The target was a nuclear transport factor 2 family protein from Streptomyces, or possibly one domain of it: MSSVDETSAGRLAAAWIDALNRRDLDAALELYAHDAVITSDGIGRLVPGSGGVLRGREALRDYWKAALEQFPDTRFTCTSVYAGHEAVLIHYHNEKGLEIGEFLALRDGLVIQAHGTRRVKPEPLPSRTSQGSETENAGRDRPLRIHR

The starting design was a 68-residue minibinder: GIKPLLDELERKPLSSVKFAFYVLRILNNADEDDEEDIESLRRLAEILSKIPEYAEHVEKIERILRRR

This is the structural model for those sequences.
């Protein structure tokens, strides 16, 4: 069965959060395959030419070391852990309340891909005021308020 | 100042990640009222102007230099 069980997902999330909060990069990197691929908006913003992607443990080590030195008040608090088919999602926030979902794809118990994402609010659905056959329909238009 | 960071950036063989963070540290710590820091920013802009991926950083530095 390749679904990650609740205990294993919880242990991975705790290990990940605790290692980074202790600045124990060796412990954090042990969770990753040597050739893991890591993406995030932060990588793209902070490392010109990266395309938002780091490849391998050593690039990740350099990134974490430099980022934690540059932003020394960084602290992560886990809020939820999701488990799935060879995957774990760690939902956490930083010391400023920025909420992040860290998606981890696993192979043989090691992270082979990691995708950091930030929480955004969903776009509100437009109101519907038309009527039509009943039920259907509710078409949408972009002017903000007129229907529906 | 920022000159020691710039000297290390020029002297050391840096990975692309390390290079990027040196640039970030220089830009975040530059004192725009300090003439040595302004000269260091000119040197940085010259270095970065040869690297297309840093065009936005060069533009930011040039805006700072124009305010002088």
């Amino acid at each position: 069965m390749s679904s990650v069980d609740e205990t294993s997902a919880g242990r991975l999330a705790a290990a990940w959060i605790d290692a980074l909060n202790r600045r124990d990069l060796d412990a954090a990197l042990e969770l990753y395959a040597h050739d893991a691929v890591i993406t995030s908006d932060g990588i793209g913003r902070l490392v010109p030419g990266s395309g938002g992607v780091l490849r391998g443990r050593e690039a990740l080590r350099d990134y974490w070391k430099a980022a934690l030195e540059q932003f020394p008040d960084t602290r992560f608090t886990c809020t939820s852990v999701y488990a799935g088919h060879e995957a774990v999602l760690i939902h956490y926030h930083n010391e400023k309340g920025l909420e992040i979902g860290e998606f981890l794809a696993l192979r043989d118990g090691l992270v082979i891909q990691a995708h950091g994402t930030r929480r955004v609010k969903p776009e509100p659905l437009p109101s519907r005021t038309s009527q039509g056959s009943e039920t259907e329909n509710a078409g949408r238009d972009r002017p903000l308020r007129i229907h529906r | 100042g920022i000159k020691p960071l710039l000297d290390e950036l020029e002297r050391k063989p840096l990975s692309s990640v390390k290079f990027a963070f040196y640039v970030l540290r220089i830009l975040n710590n530059a004192d725009e009222d300090d003439e040595e820091d302004i000269e260091s920013l000119r040197r940085l802009a010259e270095i970065l102007s040869k690297i297309p991926e840093y065009a936005e950083h060069v533009e930011k530095i040039e805006r700072i230099l124009r305010r002088r």

The site on the target combined a loop, V47 to S50, with a helical surface formed by L46, D62, Y63, A66, A67 and Q70. The binder approached it mainly with helix 2. Binder V17 lay against target V47, D62 and Y63, A20 against V47, F21 against L46, Y63, A66 and A67, and L24 against Q70. Binder S15 hydrogen-bonded to target D62, and K18 made a salt bridge with it. From a separate binder loop, E53 reached target P48 and G49, and Y54 rested on P48.

However believable they look, all the structures and binding effects here were computed, and none was measured. Each variant was built on the best design so far, called the template, and ranked against it for predicted binding.

## Variant 1: L24I

Binder L24, in helix 2, leaned on target Q70. With isoleucine there, the design ranked higher and became the template. I24 kept Q70 and also reached L46. Isoleucine is the same size as leucine but branches closer to the backbone, which probably put nonpolar surface where the target's leucine could meet it.

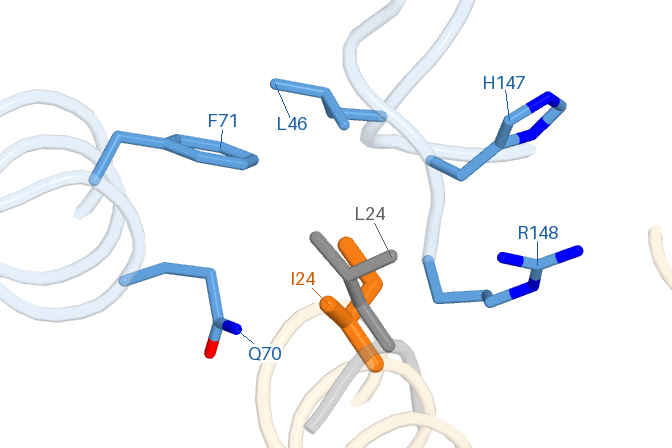
L24I near target L46, Q70 and F71, with the old side chain in gray, the new one in orange and target residues in blue. The close-ups each come from a single predicted structure, whose polar contacts are dashed; the text follows the consensus of the predictions, so the two can differ.

## Variant 2: S15A, K18I, K60G

Binder S15, just before helix 2, only grazed target D62 in this template, while K18 lay against it. K60, in helix 4, had no lasting contact with the target. The triple swap ranked far lower and could not be placed on the target with confidence. It removed both a hydroxyl and a positive charge from beside an aspartate, and put a glycine into a helix. Any of these could have hurt.

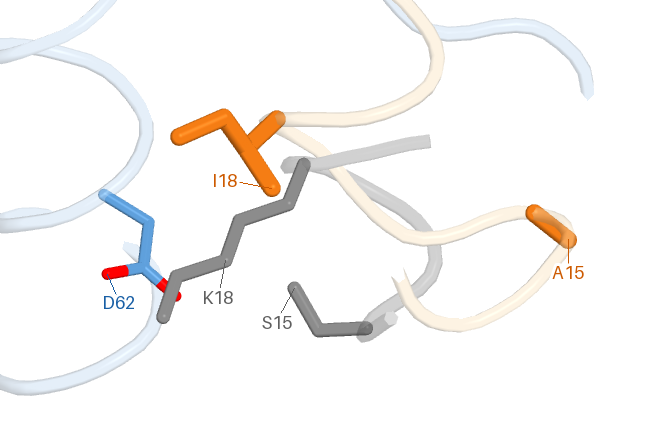
S15A and K18I beside target D62.

## Variant 3: K60R

Here binder K60, which stayed clear of the target, was swapped alone. The ranking hardly moved, and the template kept lysine. R60 found no steady partner either, as might be expected when one long, positive, helix-friendly residue replaces another outside the interface.

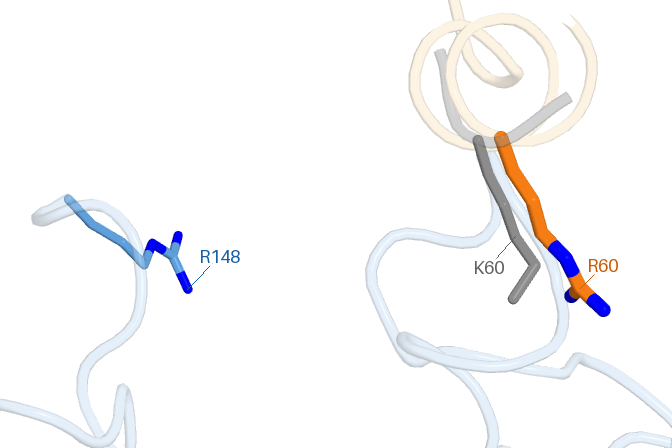
K60R with target R148.

## Variant 4: A20V

The methyl group of binder A20, in helix 2, sat against target V47. Valine ranked far lower, with no reliable bound model. The likely explanation was space: where an alanine already touches its partner, extra methyl groups can hold the surfaces apart. Valine also suits a helix less well.

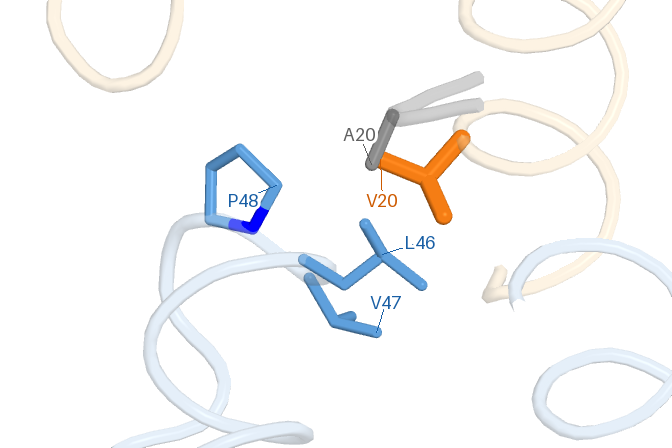
A20V next to target L46, V47 and P48.

## Variant 5: K18F

This swap put an aromatic ring in place of binder K18, the neighbor of target D62. The result ranked far below the template, and its position on the target was uncertain. Phenylalanine is greasy and uncharged, so it probably made a poor companion for a carboxylate that had had a flexible, positive side chain nearby.

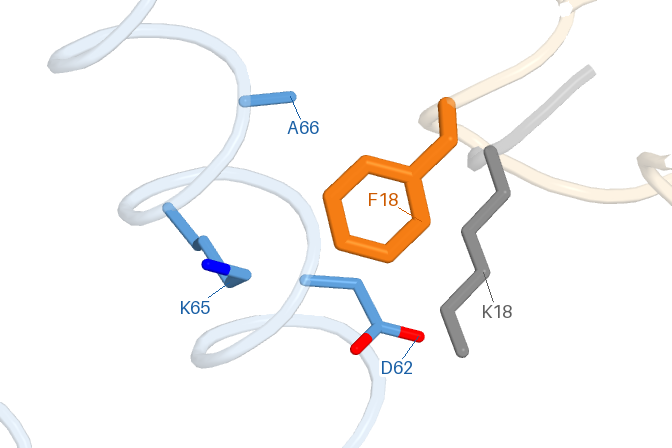
K18F with target D62, K65 and A66.

## Variant 6: Y54V

Binder Y54 rested on target P48 from the loop ahead of helix 4. Shrinking it to valine sent the design far down the ranking, and no dependable complex emerged. Aromatic rings often stack well on proline, and valine may have been too short to fill that role. The tyrosine may also have supported the binder's own loop.

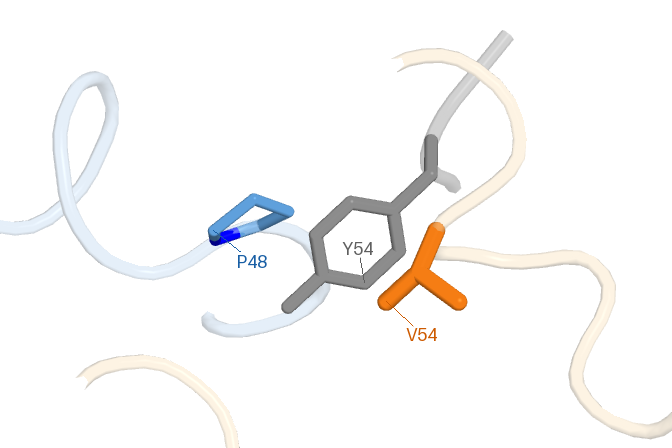
Y54V beside target P48.

## Variant 7: I24Q

Binder I24 touched both L46 and Q70 of the target. The glutamine variant ranked much lower and lacked a convincing binding mode. An amide might seem a natural partner for Q70, but the preference for leucine and isoleucine suggested that nonpolar packing mattered more here.

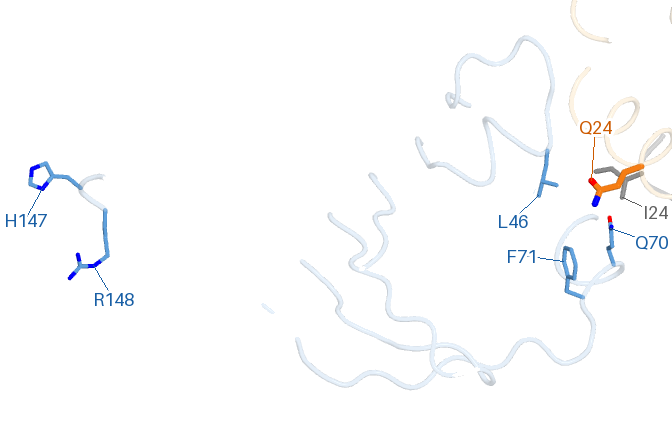
I24Q near target L46, Q70 and F71.

## Variant 8: K18Y

Binder K18, alongside target D62, was swapped for tyrosine. This ranked far lower, leaving the docking unresolved. A tyrosine hydroxyl can hydrogen-bond to aspartate, but it evidently did not rescue the aromatic ring. As with phenylalanine, the lost charge, the rigid bulk or both could have been responsible.

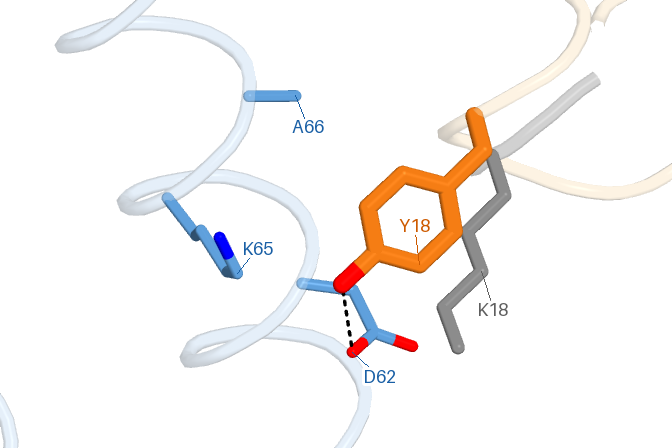
K18Y with target D62, K65 and A66.

## Variant 9: S16R

At the start of helix 2, binder S16 just brushed target V47. Arginine ranked higher, and the swap was carried forward. R16 lay along V47, G49 and S50 and made a hydrogen bond to the backbone of G49. Its length probably let it cover a part of the target loop that serine could not reach. Arginine needs no acidic partner to be useful, since its guanidinium group also donates hydrogen bonds to backbone carbonyls.

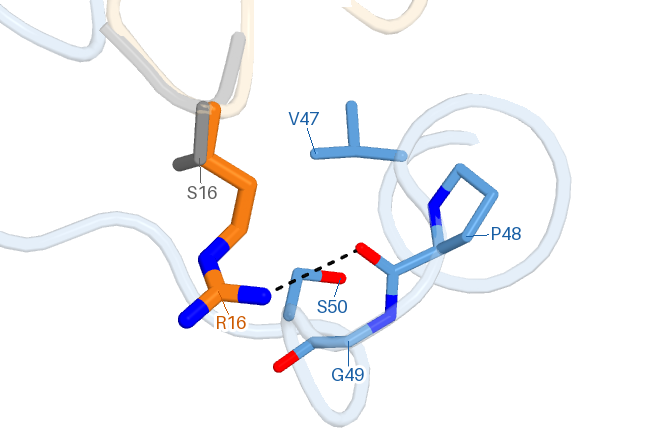
S16R along the target loop of V47, P48, G49 and S50.

## Variant 10: R16K, K18E, E53R

Binder R16 ran along target V47 to S50, K18 lay against D62, and E53 met P48 and G49. Swapped together, they gave a design that ranked far lower, though its contacts could still be read. K16 kept only a faint touch on V47 and lost the backbone hydrogen bond, while E18 brought a negative charge close to D62. R53 still lay on P48 and G49. Lost loop contacts and charge repulsion were both plausible causes, but the swaps' shares could not be separated.

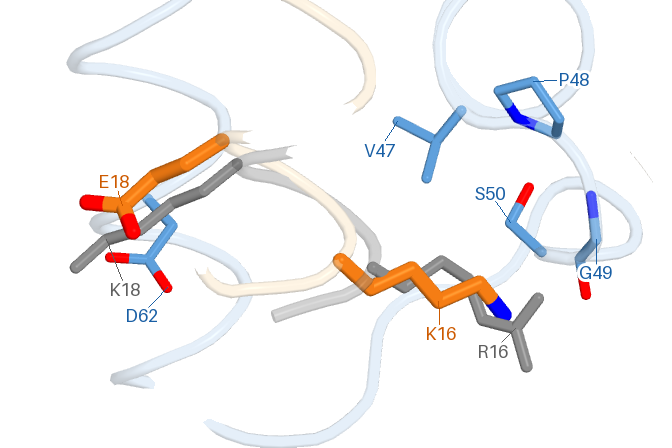
R16K and K18E with target V47, P48, G49, S50 and D62.

## Variant 11: P4K

Binder P4 sat early in helix 1, out of regular contact with the target. Lysine ranked about level with it and was not kept. K4 did not engage the target either. Proline is often tolerated in a helix's first turn, so there may have been little to gain by replacing it.

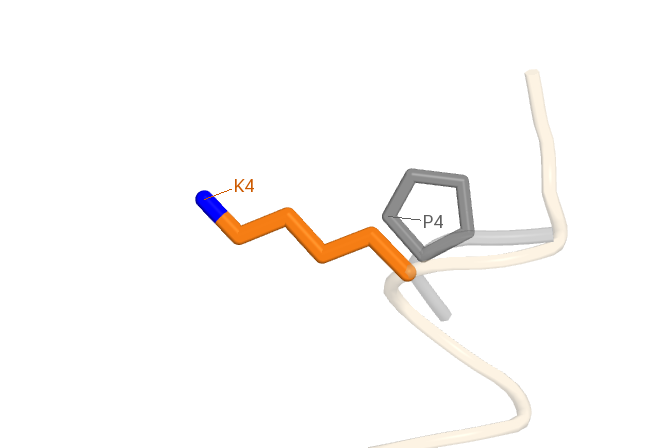
P4K, with no target residue near enough to draw.

## Variant 12: A45K

Binder A45, in helix 3, had no consistent partner on the target. The swap left the ranking essentially unchanged, so the template stayed as it was. K45 also remained off the interface, where there was presumably room for a longer, charged side chain.

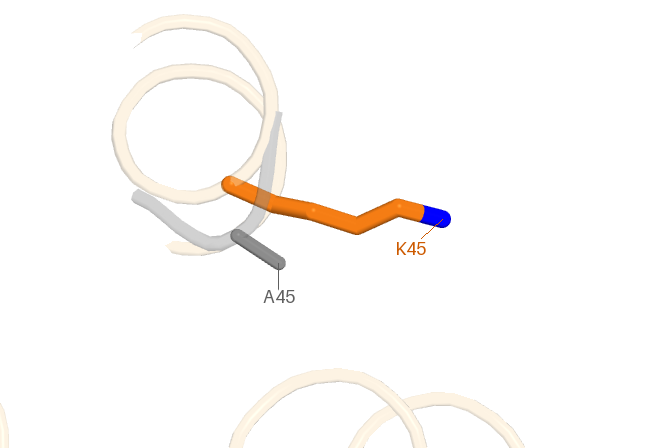
A45K, with no target residue in drawing range.

## Variant 13: D34S, I51R, R68Q

Binder D34 and I51 were in loops and R68 was the last residue, and none made steady contact with the target. This combination ranked higher, and all three swaps entered the template. The new residues stayed off the target too, so the contacts did not explain the gain. An effect on the binder's shape or overall charge was possible, but no single swap could be credited.

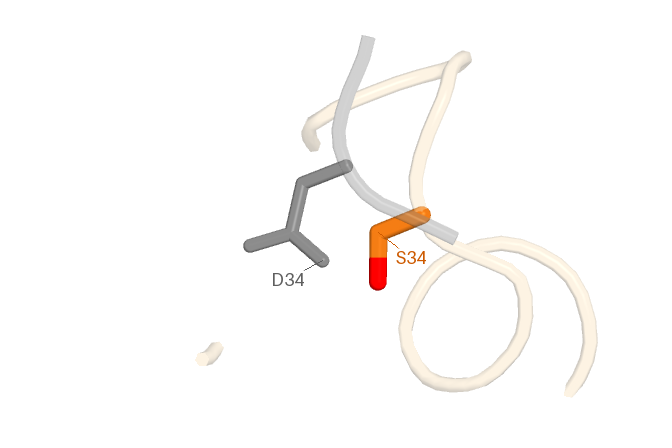
D34S, with no target residue close enough to appear.

## Variant 14: K18E, F21H, Y54R

Binder K18 adjoined target D62, F21 nestled among L46, Y63, A66 and A67, and Y54 covered P48. The variant ranked far beneath the template, with no trustworthy placement. It put an acid next to an acid, a smaller polar ring on a largely nonpolar patch, and a charged chain where a ring had met proline. All three looked unfavorable, so the importance of F21 itself remained an inference from its contacts.

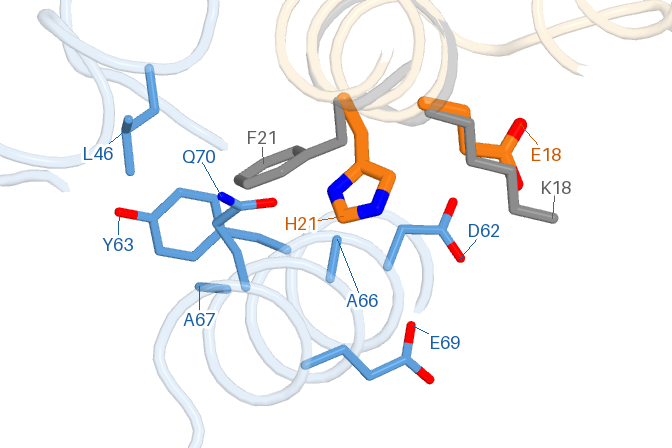
F21H and K18E, laid onto the earlier design's pose, with target L46, D62, Y63, A66 and A67.

## Variant 15: S15Y, I24S, E53L

In this template, binder S15 hydrogen-bonded to target D62, I24 touched L46 and Q70, and E53 lay on P48 and G49. The ranking fell far lower, and the predicted complex was unreliable. Serine at 24 gave up nonpolar bulk, which fitted the glutamine result. However, tyrosine at 15 could have disrupted the hydrogen bond, and leucine at 53 changed the loop contact, so the cause was ambiguous.

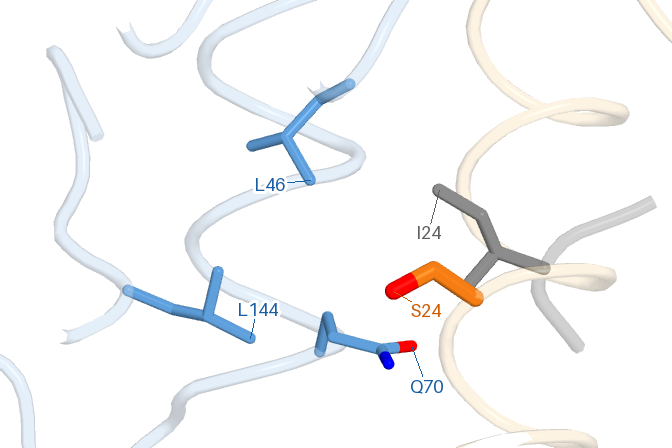
I24S near target L46, Q70 and L144.

## Variant 16: E53R

Binder E53, against target P48 and G49, had its charge reversed with no accompanying swap. The design ranked far lower, and no clear bound arrangement was found. The contacts offered little explanation: glutamate had shown no salt bridge to the target, and arginine had fitted against the same residues in variant 10. Nearby positive charges on the binder, now including R51, might have played a part.

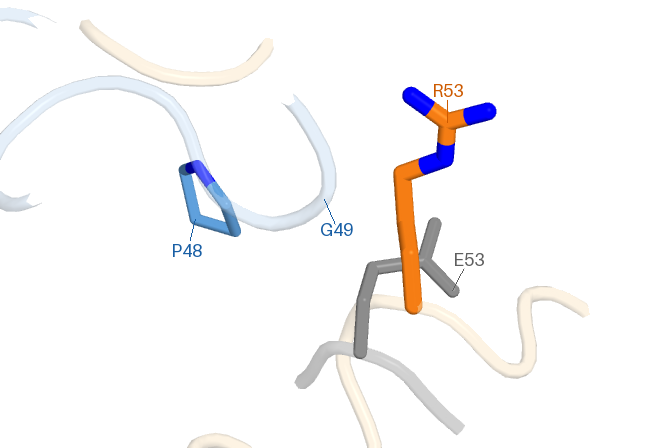
E53R beside target P48 and G49.

## Variant 17: A20L

Binder A20, in contact with target V47, was enlarged to leucine. It ranked much lower, without a credible docked structure. Leucine forms helices readily, so this result and the valine one together pointed to crowding as the likelier problem at position 20.

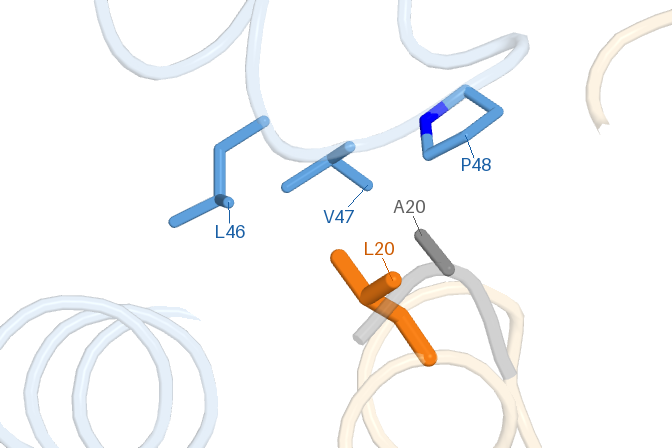
A20L next to target L46, V47 and P48.

## The resulting design

The best design was variant 13, which carried S16R, L24I, D34S, I51R and R68Q. It ranked far higher than the start, and its interface was predicted with confidence.

Its sequence was: GIKPLLDELERKPLSRVKFAFYVIRILNNADEDSEEDIESLRRLAEILSKRPEYAEHVEKIERILRRQ

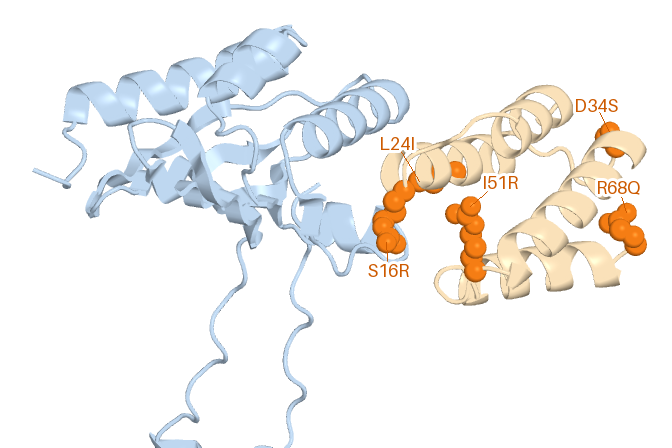
The whole final complex, with the target in pale blue, the binder in pale orange and the side chains that differ from the start as orange spheres.

The predictions favored a binder whose helix 2 presented a closely fitted nonpolar face. That meant a small alanine at 20 against target V47, and isoleucine at 24 reaching L46 and Q70. Binder V17 and F21 filled out this face around target Y63, although V17 was never varied and F21 never alone.

Around that core, the models preferred lysine at binder 18 beside target D62, with S15 supplying a hydrogen bond. The target's V47 to S50 loop was best served by arginine at 16, bonded to the G49 backbone, along with glutamate at 53 and tyrosine at 54 on P48.

The swaps to avoid, by these predictions, were larger side chains at 20, polar ones at 24, aromatic and probably acidic ones at 18, arginine at 53 and valine at 54. Away from the interface, the single swaps at 4, 45 and 60 made little difference, though one combination of noncontact swaps helped for reasons that remained unclear.